The target is an anti-sigma factor antagonist from Planomonospora.

Target sequence: MTPAPGRTPAFTASAGLHDDAVIVRAIGELDLAAAPILREQVERIWALPEVAVLIMDLSELTFCDSTGLSVLVAALRRSRERGTRFLLAGVGGRLARILALTGLDEAFTRYPDVTTALQAAAGRSAQRDGDRASGPDAAPAGAP

Starting binder: RRLVWFVAPLPDIRRRLREVLEIDLELFEEMRRHYRRKGKERAEEVVEEIIDILREIIEQLDEEDFEDMSDEELVEHVREYMRYIDALIEELRA

A model of the two together, with the target as the first chain:
Amino acid sequence: MTPAPGRTPAFTASAGLHDDAVIVRAIGELDLAAAPILREQVERIWALPEVAVLIMDLSELTFCDSTGLSVLVAALRRSRERGTRFLLAGVGGRLARILALTGLDEAFTRYPDVTTALQAAAGRSAQRDGDRASGPDAAPAGAP
Amino acid sequence: RRLVWFVAPLPDIRRRLREVLEIDLELFEEMRRHYRRKGKERAEEVVEEIIDILREIIEQLDEEDFEDMSDEELVEHVREYMRYIDALIEELRA
């Protein structure tokens, strides 16, 4: 096992694929120093073919400033150009406040967590027997 | 299936910071136009101050004194301005 450098980064952004969704997990402080890191990861996603959904998991953010917000808005804009659904998961704390103060909270589709976002992303395309909904345990308009 | 991506060090931090600050400037310029159309004069004034700060930071990145700063010193210097911008954003509560 090769030891990592003697420092833990203050911010990390990692990406994983789940079906046809890319999940980017942002951990730590999304500020001036970190915003370029997130921007670069998102740019790499735009280089991938056929990304139907991008989920930004923000549940482990501990801070966000306007540069972090601006990267998210740029990603949203780019996602619209590409026809990619862009979903935020786990928005809270400072980011939720900044979104409200700037009037941008309605611009993003948000879910409480990645699991819920994945369910929403899958619900549109995963239902192949949508005319079978019945009873209270099965949602009338398309159960997962 | 997973995509495995390297977490690469950020080369040329000055250029990367400039790029992000320019994205931030574009956002606030759009917000200024929005508030102007809505007649929200206080919000427009606050956003104009944010824009002025962002422009000053971006210009400072080209100045000789800033070229001599270490990456850590540069980031901390700009971070102080970002704290002031954060405080101005709180004034948009209206």

All structures and outcomes here are computed by a prediction model rather than measured, so real binding may differ.

The first mutant changes the starting binder with p.Leu3Gly, p.Leu21Arg and p.Ile85Glu. Leu3, in a loop, grazes the target around Ala15. Leu21 in helix 1 rests on target Leu32, and Ile85 in helix 4 brushes target Ser66. Predicted binding is far weaker, and the model cannot place the binder reliably. Charges at formerly nonpolar interface positions may be responsible. The starting binder remains the reference, the best design so far and the basis for the next mutant.

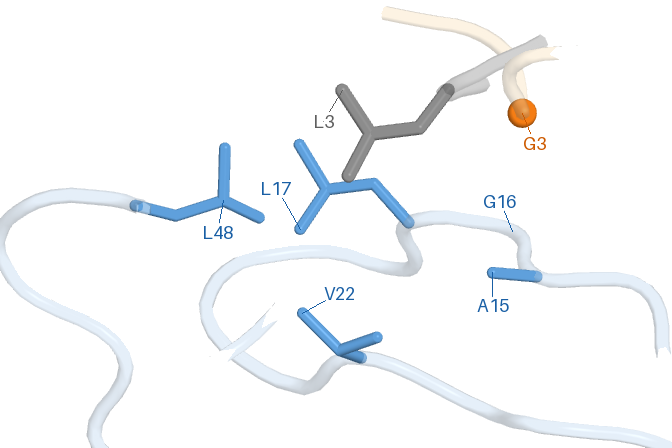
The p.Leu3Gly substitution overlaid on the earlier pose, with the old side chain gray, the new residue orange and target residues, including Ala15, Gly16 and Leu17, blue. These views use one predicted model apiece and draw its polar contacts as dashes; the text follows the consensus of the predictions, so the two can differ.

Next come p.Ile23Leu, p.Phe28Gln and p.Glu90Tyr. In helix 1, Ile23 touches target Ser70 and Phe28 touches target Ser66, while Glu90 in helix 4 forms a salt bridge with target Arg97. The combination is expected to hurt badly. Leu23 moves to target Val71 and Ala74, Gln28 hardly reaches Ser66, and Tyr90 hydrogen bonds to target Arg94. These contacts probably fail to repay the lost aromatic packing and charge pair.

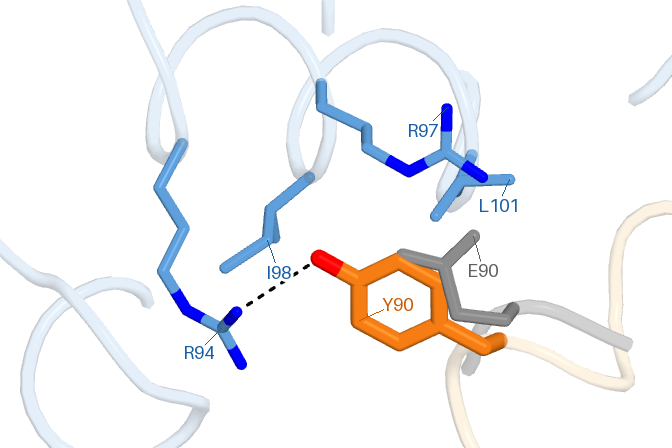
The p.Glu90Tyr substitution beside target Arg94, Arg97 and Leu101.

Binder Arg16 pairs with target Glu40, and Asp24, also in helix 1, hydrogen bonds to target Ser66 and Ser70. Reversing both charges with p.Arg16Glu and p.Asp24Lys, alongside p.Ile85Leu, is predicted to destabilize the complex severely. Glu16 pairs with target Arg39 but sits near the negative Glu40, a plausible source of repulsion. Lys24 hydrogen bonds to target Ser66 and Thr67, and Leu85 has no lasting contact.

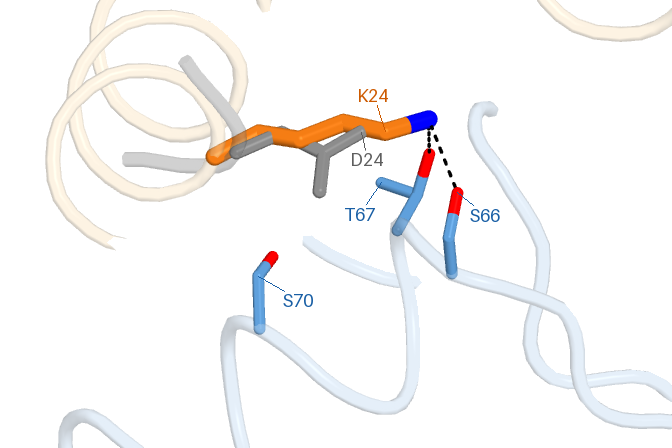
The p.Asp24Lys substitution with target Ser66, Thr67 and Ser70.

Another mutant makes the same arginine neutral with p.Arg16Val and adds p.Leu92Met, at a helix 4 position that skims target Leu101 and Thr102. Predicted binding is much weaker. Val16 lies against target Pro36, Arg39 and Glu40, while Met92 stays marginal. Valine cannot form the salt bridge to Glu40, which suggests that simply touching this patch is not enough.

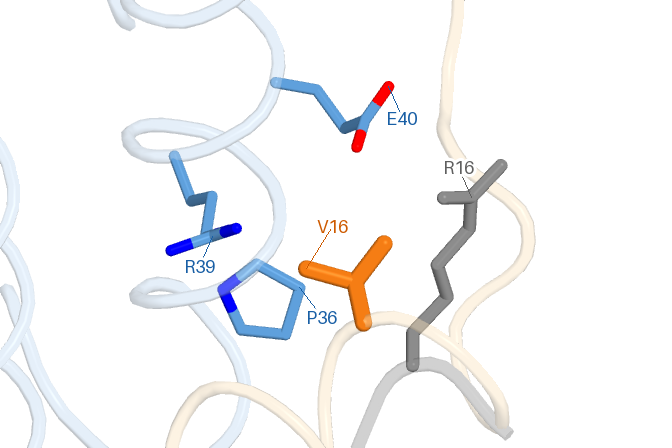
Target Pro36, Arg39 and Glu40 around p.Arg16Val.

The substitutions p.Leu21Lys, p.Leu27Ile and p.Glu72Tyr arrive together. Leu21 contacts target Leu32, Leu27 in helix 1 nestles against target Leu69, Ser70 and Val73, and Glu72 in helix 4 has no regular partner. This set is expected to hurt greatly, and no dependable bound arrangement emerges. Lysine again puts a charge by Leu32, and isoleucine, which branches close to the backbone, may fit position 27 poorly.

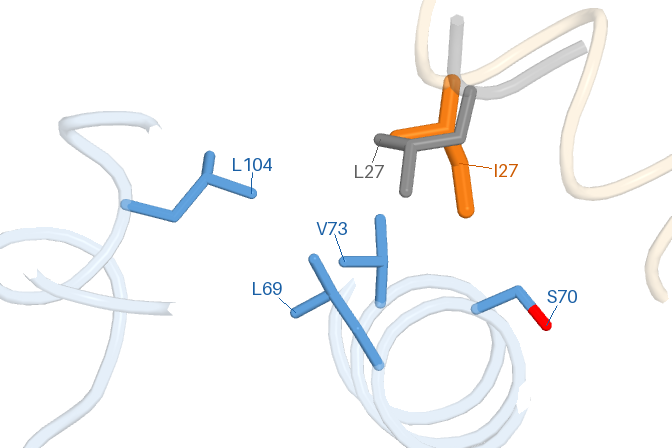
The p.Leu27Ile substitution near target Leu69, Ser70 and Val73.

With p.Ile23Met, p.Phe28Leu and p.Val78Thr, the residues replaced are those touching target Ser70, Ser66 and Leu32, respectively. The complex is predicted to be strongly destabilized, leaving the binder's position uncertain. Possible causes include the missing aromatic ring at 28 and the threonine hydroxyl where helix 4 meets the greasy Leu32.

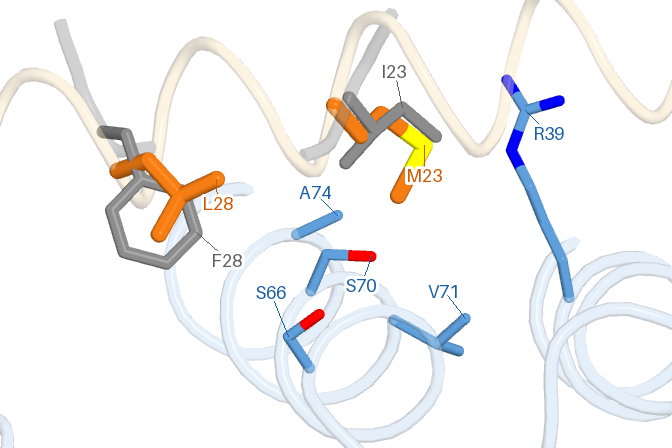
The p.Ile23Met and p.Phe28Leu substitutions with target Ser66, Ser70 and Ala74.

In the binder's loop, Leu10 covers target Pro36, Ile37 and Glu40. In helix 4, Asp86 pairs with target Arg94 near target Asp65, and Arg93 grazes target Leu101. Introducing p.Leu10Lys, p.Asp86Glu and p.Arg93Tyr makes predicted binding far weaker. Glu86 keeps both charged neighbours and Tyr93 leans on target Arg97 and Leu101, but Lys10 lets go of the target. Losing that nonpolar loop anchor is a likely cost.

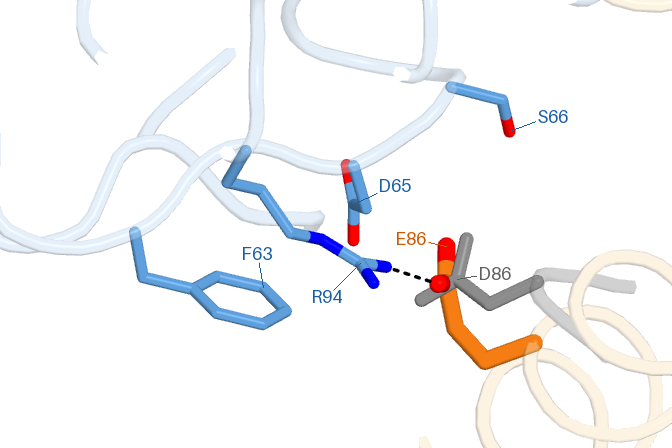
Target Asp65 and Arg94 beside p.Asp86Glu.

The pair p.Leu17Val and p.Asp24Leu alters helix 1, where Leu17 meets target Leu32 and Asp24 hydrogen bonds to the target serines. It is expected to hurt substantially, and the model finds no convincing docking. Valine may be too short to cover Leu32, or leucine may be the wrong shape to compensate for the lost hydrogen bonds. The effects cannot be separated.

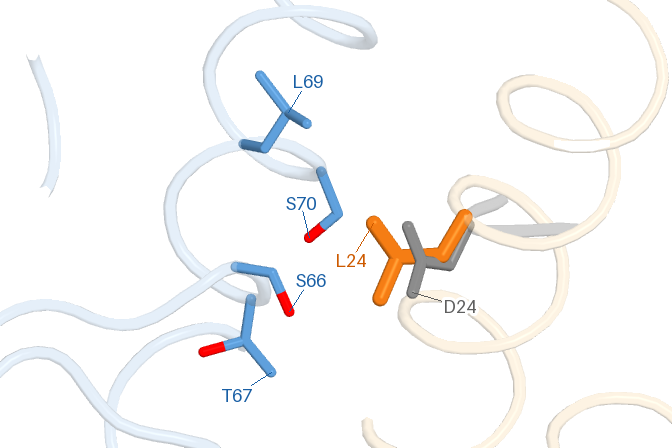
The p.Asp24Leu substitution among target Ser66, Thr67 and Ser70.

Valine is tried at two sites in p.Leu10Val and p.Asp86Val, replacing the loop leucine on target Pro36 and Ile37 and the partner of target Arg94. Predicted binding weakens sharply, with no trustworthy structure to inspect. The shorter loop residue may not reach its patch, and Val86 cannot make a salt bridge.

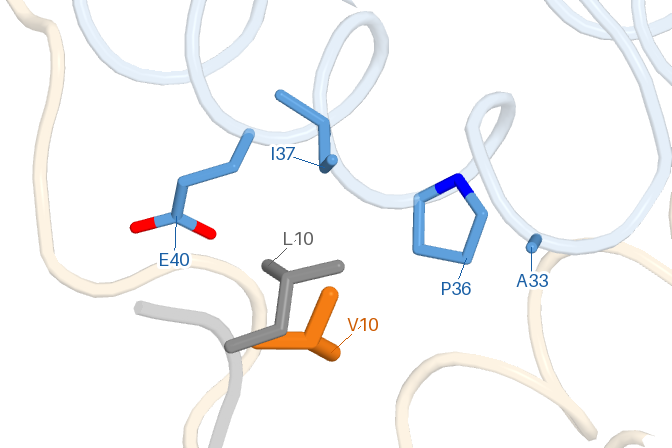
The p.Leu10Val substitution with target Pro36, Ile37 and Glu40.

The next mutant carries p.Glu29Lys and p.Tyr35Phe, both in helix 1. Glu29 makes no consistent target contact, and Tyr35 just reaches target Leu101 and Thr102. Together they are expected to help. Lys29 stays off the target and Phe35 only brushes Leu101, so the contacts do not explain the gain, though shedding a hydroxyl beside a leucine could be favorable. Both substitutions enter the new reference.

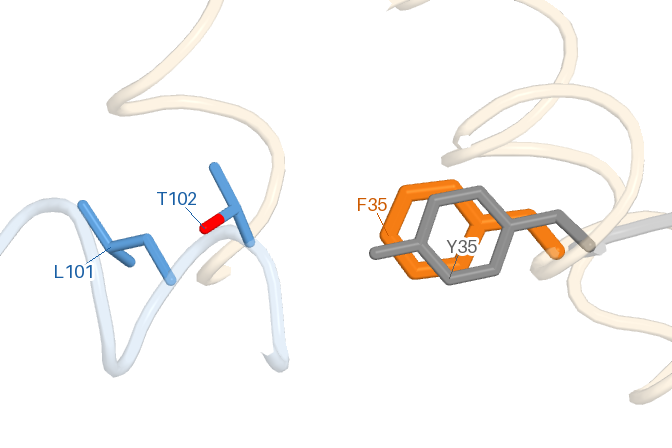
Target Leu101 and Thr102 next to p.Tyr35Phe.

On that background, p.Pro9Ala changes a loop residue with no stable target partner, and p.Leu27Glu changes the leucine against target Leu69, Ser70 and Val73. The prediction is a greatly destabilized complex without a well-defined binding mode. Pressing a carboxylate against nonpolar side chains is probably costly, although removing the proline could also loosen the loop.

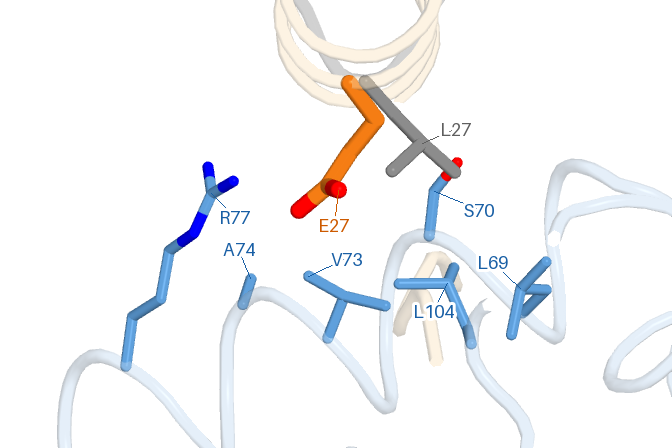
The p.Leu27Glu substitution overlaid on the earlier pose, near target Leu69, Val73 and Arg77.

Two earlier substitutions, p.Ile23Leu and p.Arg93Tyr, return with p.Ala8Val. In this reference Ile23 touches target Arg39 and Ser70, Arg93 rests on target Leu101 near the like-charged Arg97, and the loop's Ala8 is unengaged. Predicted binding is weaker. Val8 remains idle, Leu23 meets target Ser70 and Ala74, and Tyr93 hydrogen bonds to the target backbone at Arg97 and Ile98. Packing lost elsewhere, including that of binder Leu27 with target Val73, may outweigh the new bonds.

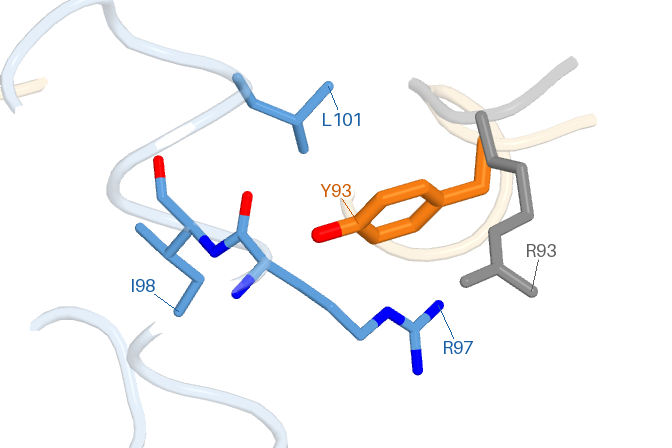
The p.Arg93Tyr substitution by target Arg97, Ile98 and Leu101, with the old binder overlaid on the new pose.

Along helix 1, p.Val20Ile, p.Leu21Phe and p.Met31Ile each exchange one nonpolar side chain for another. Val20 sits on target Ala35, Pro36 and Thr67, Leu21 on target Leu32, and Met31 on target Thr102. The set is predicted to stabilize the complex. Ile20 extends to target Arg39, Phe21 meets Thr67, and Ile31 keeps Thr102. Binder Phe35 and Val75 also settle against Thr102 and Leu32, respectively. A little extra nonpolar bulk seems to improve the fit, though no single substitution can be credited. This mutant becomes the reference.

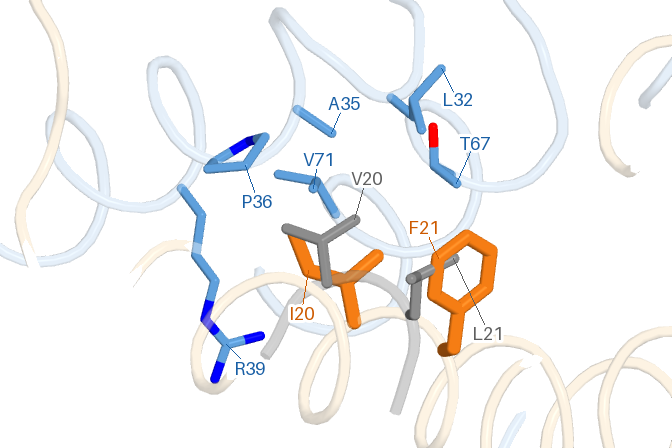
The p.Val20Ile and p.Leu21Phe substitutions with target Leu32, Pro36, Arg39 and Thr67.

Binder Arg16 forms a salt bridge with target Glu40, and Arg79 in helix 4 forms one with target Asp31 while touching Leu32. Replacing them through p.Arg16Met and p.Arg79Leu is expected to hurt a great deal. Met16 lies along target Pro36 and Arg39, and Leu79 stays on Leu32. Nonpolar contact apparently does not make up for the missing charge pairs.

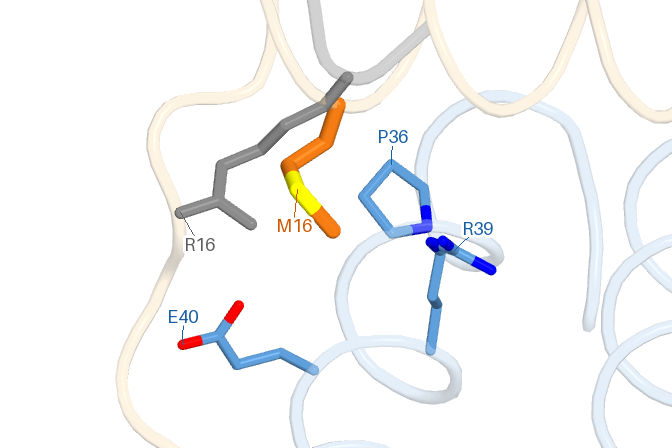
Target Pro36, Arg39 and Glu40 around p.Arg16Met.

Next, p.Ile23Glu replaces the residue against target Ser70 and Ala74, while p.Val75Trp and p.Val78Trp enlarge the helix 4 valines on target Leu32. Predicted binding comes out weaker. Glu23 gains a salt bridge to target Arg39 and both tryptophans contact Leu32, but binder Arg79 loses its bridge to target Asp31. The large rings may crowd this corner.

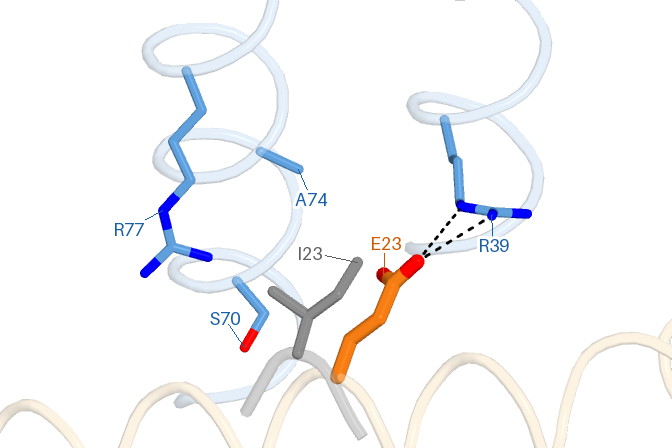
The p.Ile23Glu substitution with target Arg39, Ser70 and Ala74.

Another mutant combines p.Val7Ile, p.Glu30Asp and p.Met82Ile. The loop's Val7 touches target Phe11 and Ile37, Glu30 in helix 1 has no persistent contact, and Met82 in helix 4 spans target Leu32, Asp65 and Thr67. These changes are predicted to destabilize the complex. Ile7 meets target Ile37 and Gln41, and Asp30 stays free. Ile82 misses Leu32, as do binder Val75 and Arg79, so poorer coverage of that leucine is a reasonable explanation.

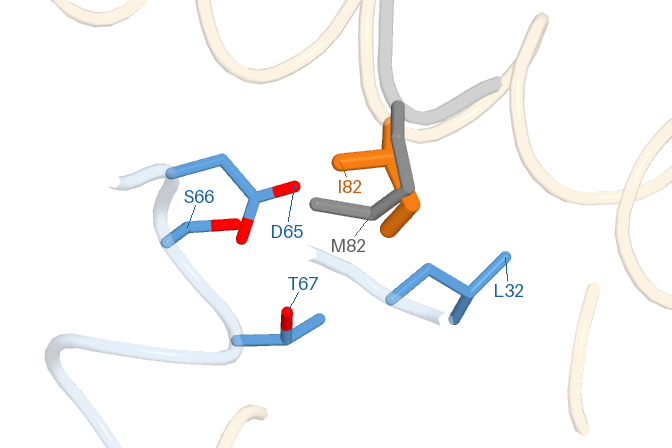
The p.Met82Ile substitution near target Leu32, Asp65 and Thr67.

The reference's Leu3 makes a backbone hydrogen bond with target Ala15, Leu27 contacts target Leu69 and Val73, and Arg79 pairs with target Asp31. With p.Leu3Tyr, p.Leu27Phe and p.Arg79Gln, predicted binding is far weaker, and the binder has no reliable placement. Phenylalanine may be too bulky at 27, and glutamine lacks the charge that suits Asp31.

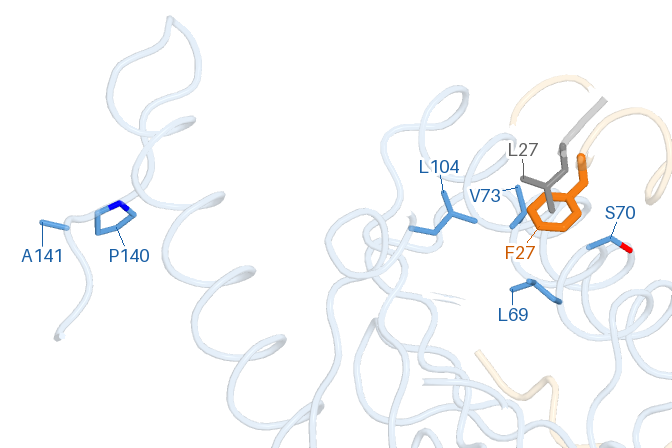
Target Leu69, Val73 and Leu104 around p.Leu27Phe.

The loop substitutions p.Leu3Val and p.Val7Ala are joined by p.Ile89Phe in helix 4. Leu3 bonds to the backbone of target Ala15, Val7 touches target Phe11 and Ile37, and Ile89 rests on target Leu101. This mutant is expected to hurt. The binder shifts, bringing Val3 to target Gly16 and His18 and Phe89 to target Ile98 and Thr102. Ala7 makes only glancing contacts and binder Leu10 leaves Ile37, suggesting a less well seated loop.

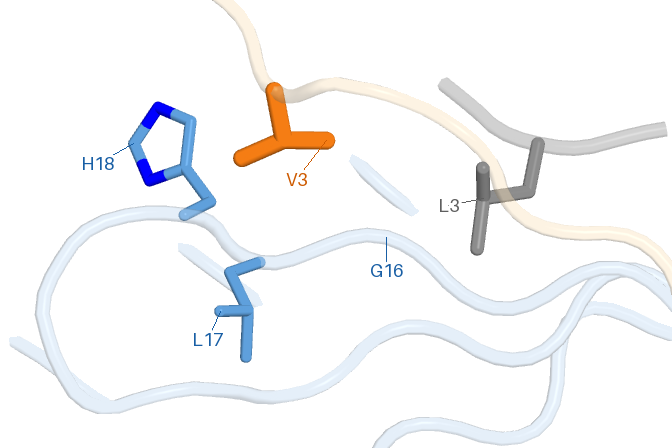
The p.Leu3Val substitution by target Gly16, Leu17 and His18, with the old binder overlaid on the new pose.

In the mutant with p.Ile23Asp, p.Asp24Met and p.Val78Leu, the outgoing Ile23 touches target Ser70 and Ala74, Asp24 hydrogen bonds to target Ser66 and Ser70, and Val78 meets target Leu32. Predicted binding is stronger. Asp23 forms a salt bridge with target Arg39, Met24 lies across target Ser66, Thr67 and Ser70, and Leu78 keeps Leu32. Flexible, uncharged methionine may fit where lysine and leucine did not. Glu23 made the same bridge in a mutant with weaker predicted binding, so the accompanying substitutions probably matter. All three changes are kept.

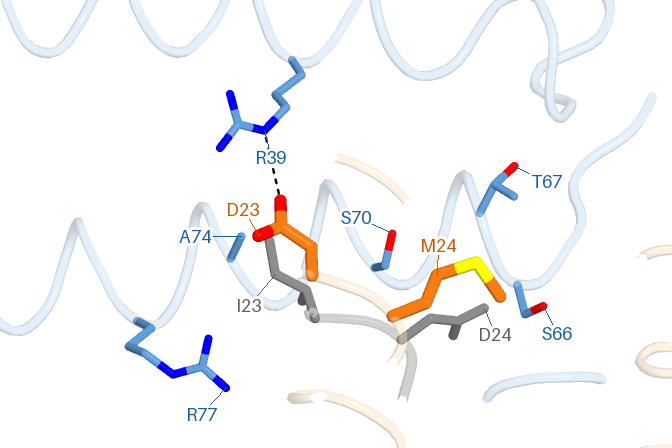
The p.Asp24Met and p.Ile23Asp substitutions with target Arg39, Ser66, Thr67 and Ser70.

That mutant is the best design overall, with far stronger predicted binding than the start and a confidently modelled interface. It carries p.Val20Ile, p.Leu21Phe, p.Ile23Asp, p.Asp24Met, p.Glu29Lys, p.Met31Ile, p.Tyr35Phe and p.Val78Leu.

Final binder: RRLVWFVAPLPDIRRRLREIFEDMLELFKEIRRHFRRKGKERAEEVVEEIIDILREIIEQLDEEDFEDMSDEELVEHLREYMRYIDALIEELRA

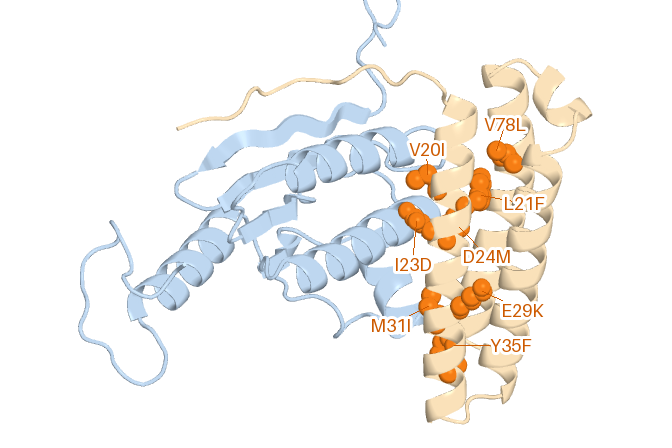
The whole final complex, with the target pale blue, the binder pale orange and side chains that differ from the start as orange spheres.

For this target, the predictions favor a nonpolar core supplied by binder helices 1 and 4. Binder Leu17, Phe21, Leu78 and Met82 surround target Leu32, and binder Ile20 covers target Ala35 and Pro36. Binder Met24, Leu27 and Phe28 follow the target helix from Ser66 to Val73, while binder Ile31, Phe35 and Ile89 meet the patch at target Leu101 and Thr102. In the loop, a leucine at 10 holds target Pro36 and Ile37.

Around that core, the predictions favor complementary charges: binder Arg16 for target Glu40, Glu19 and Asp23 for target Arg39, Arg79 for target Asp31, and Glu90 for target Arg97. They disfavor charges at binder positions 10, 21 and 27, removal of Arg16 or Arg79, and paired tryptophans beside target Leu32. Even nonpolar replacements for binder Leu3, Leu10 and Leu27 appear only in mutants with weaker predicted binding. Because every mutant combines substitutions, these preferences are inferences from recurring patterns.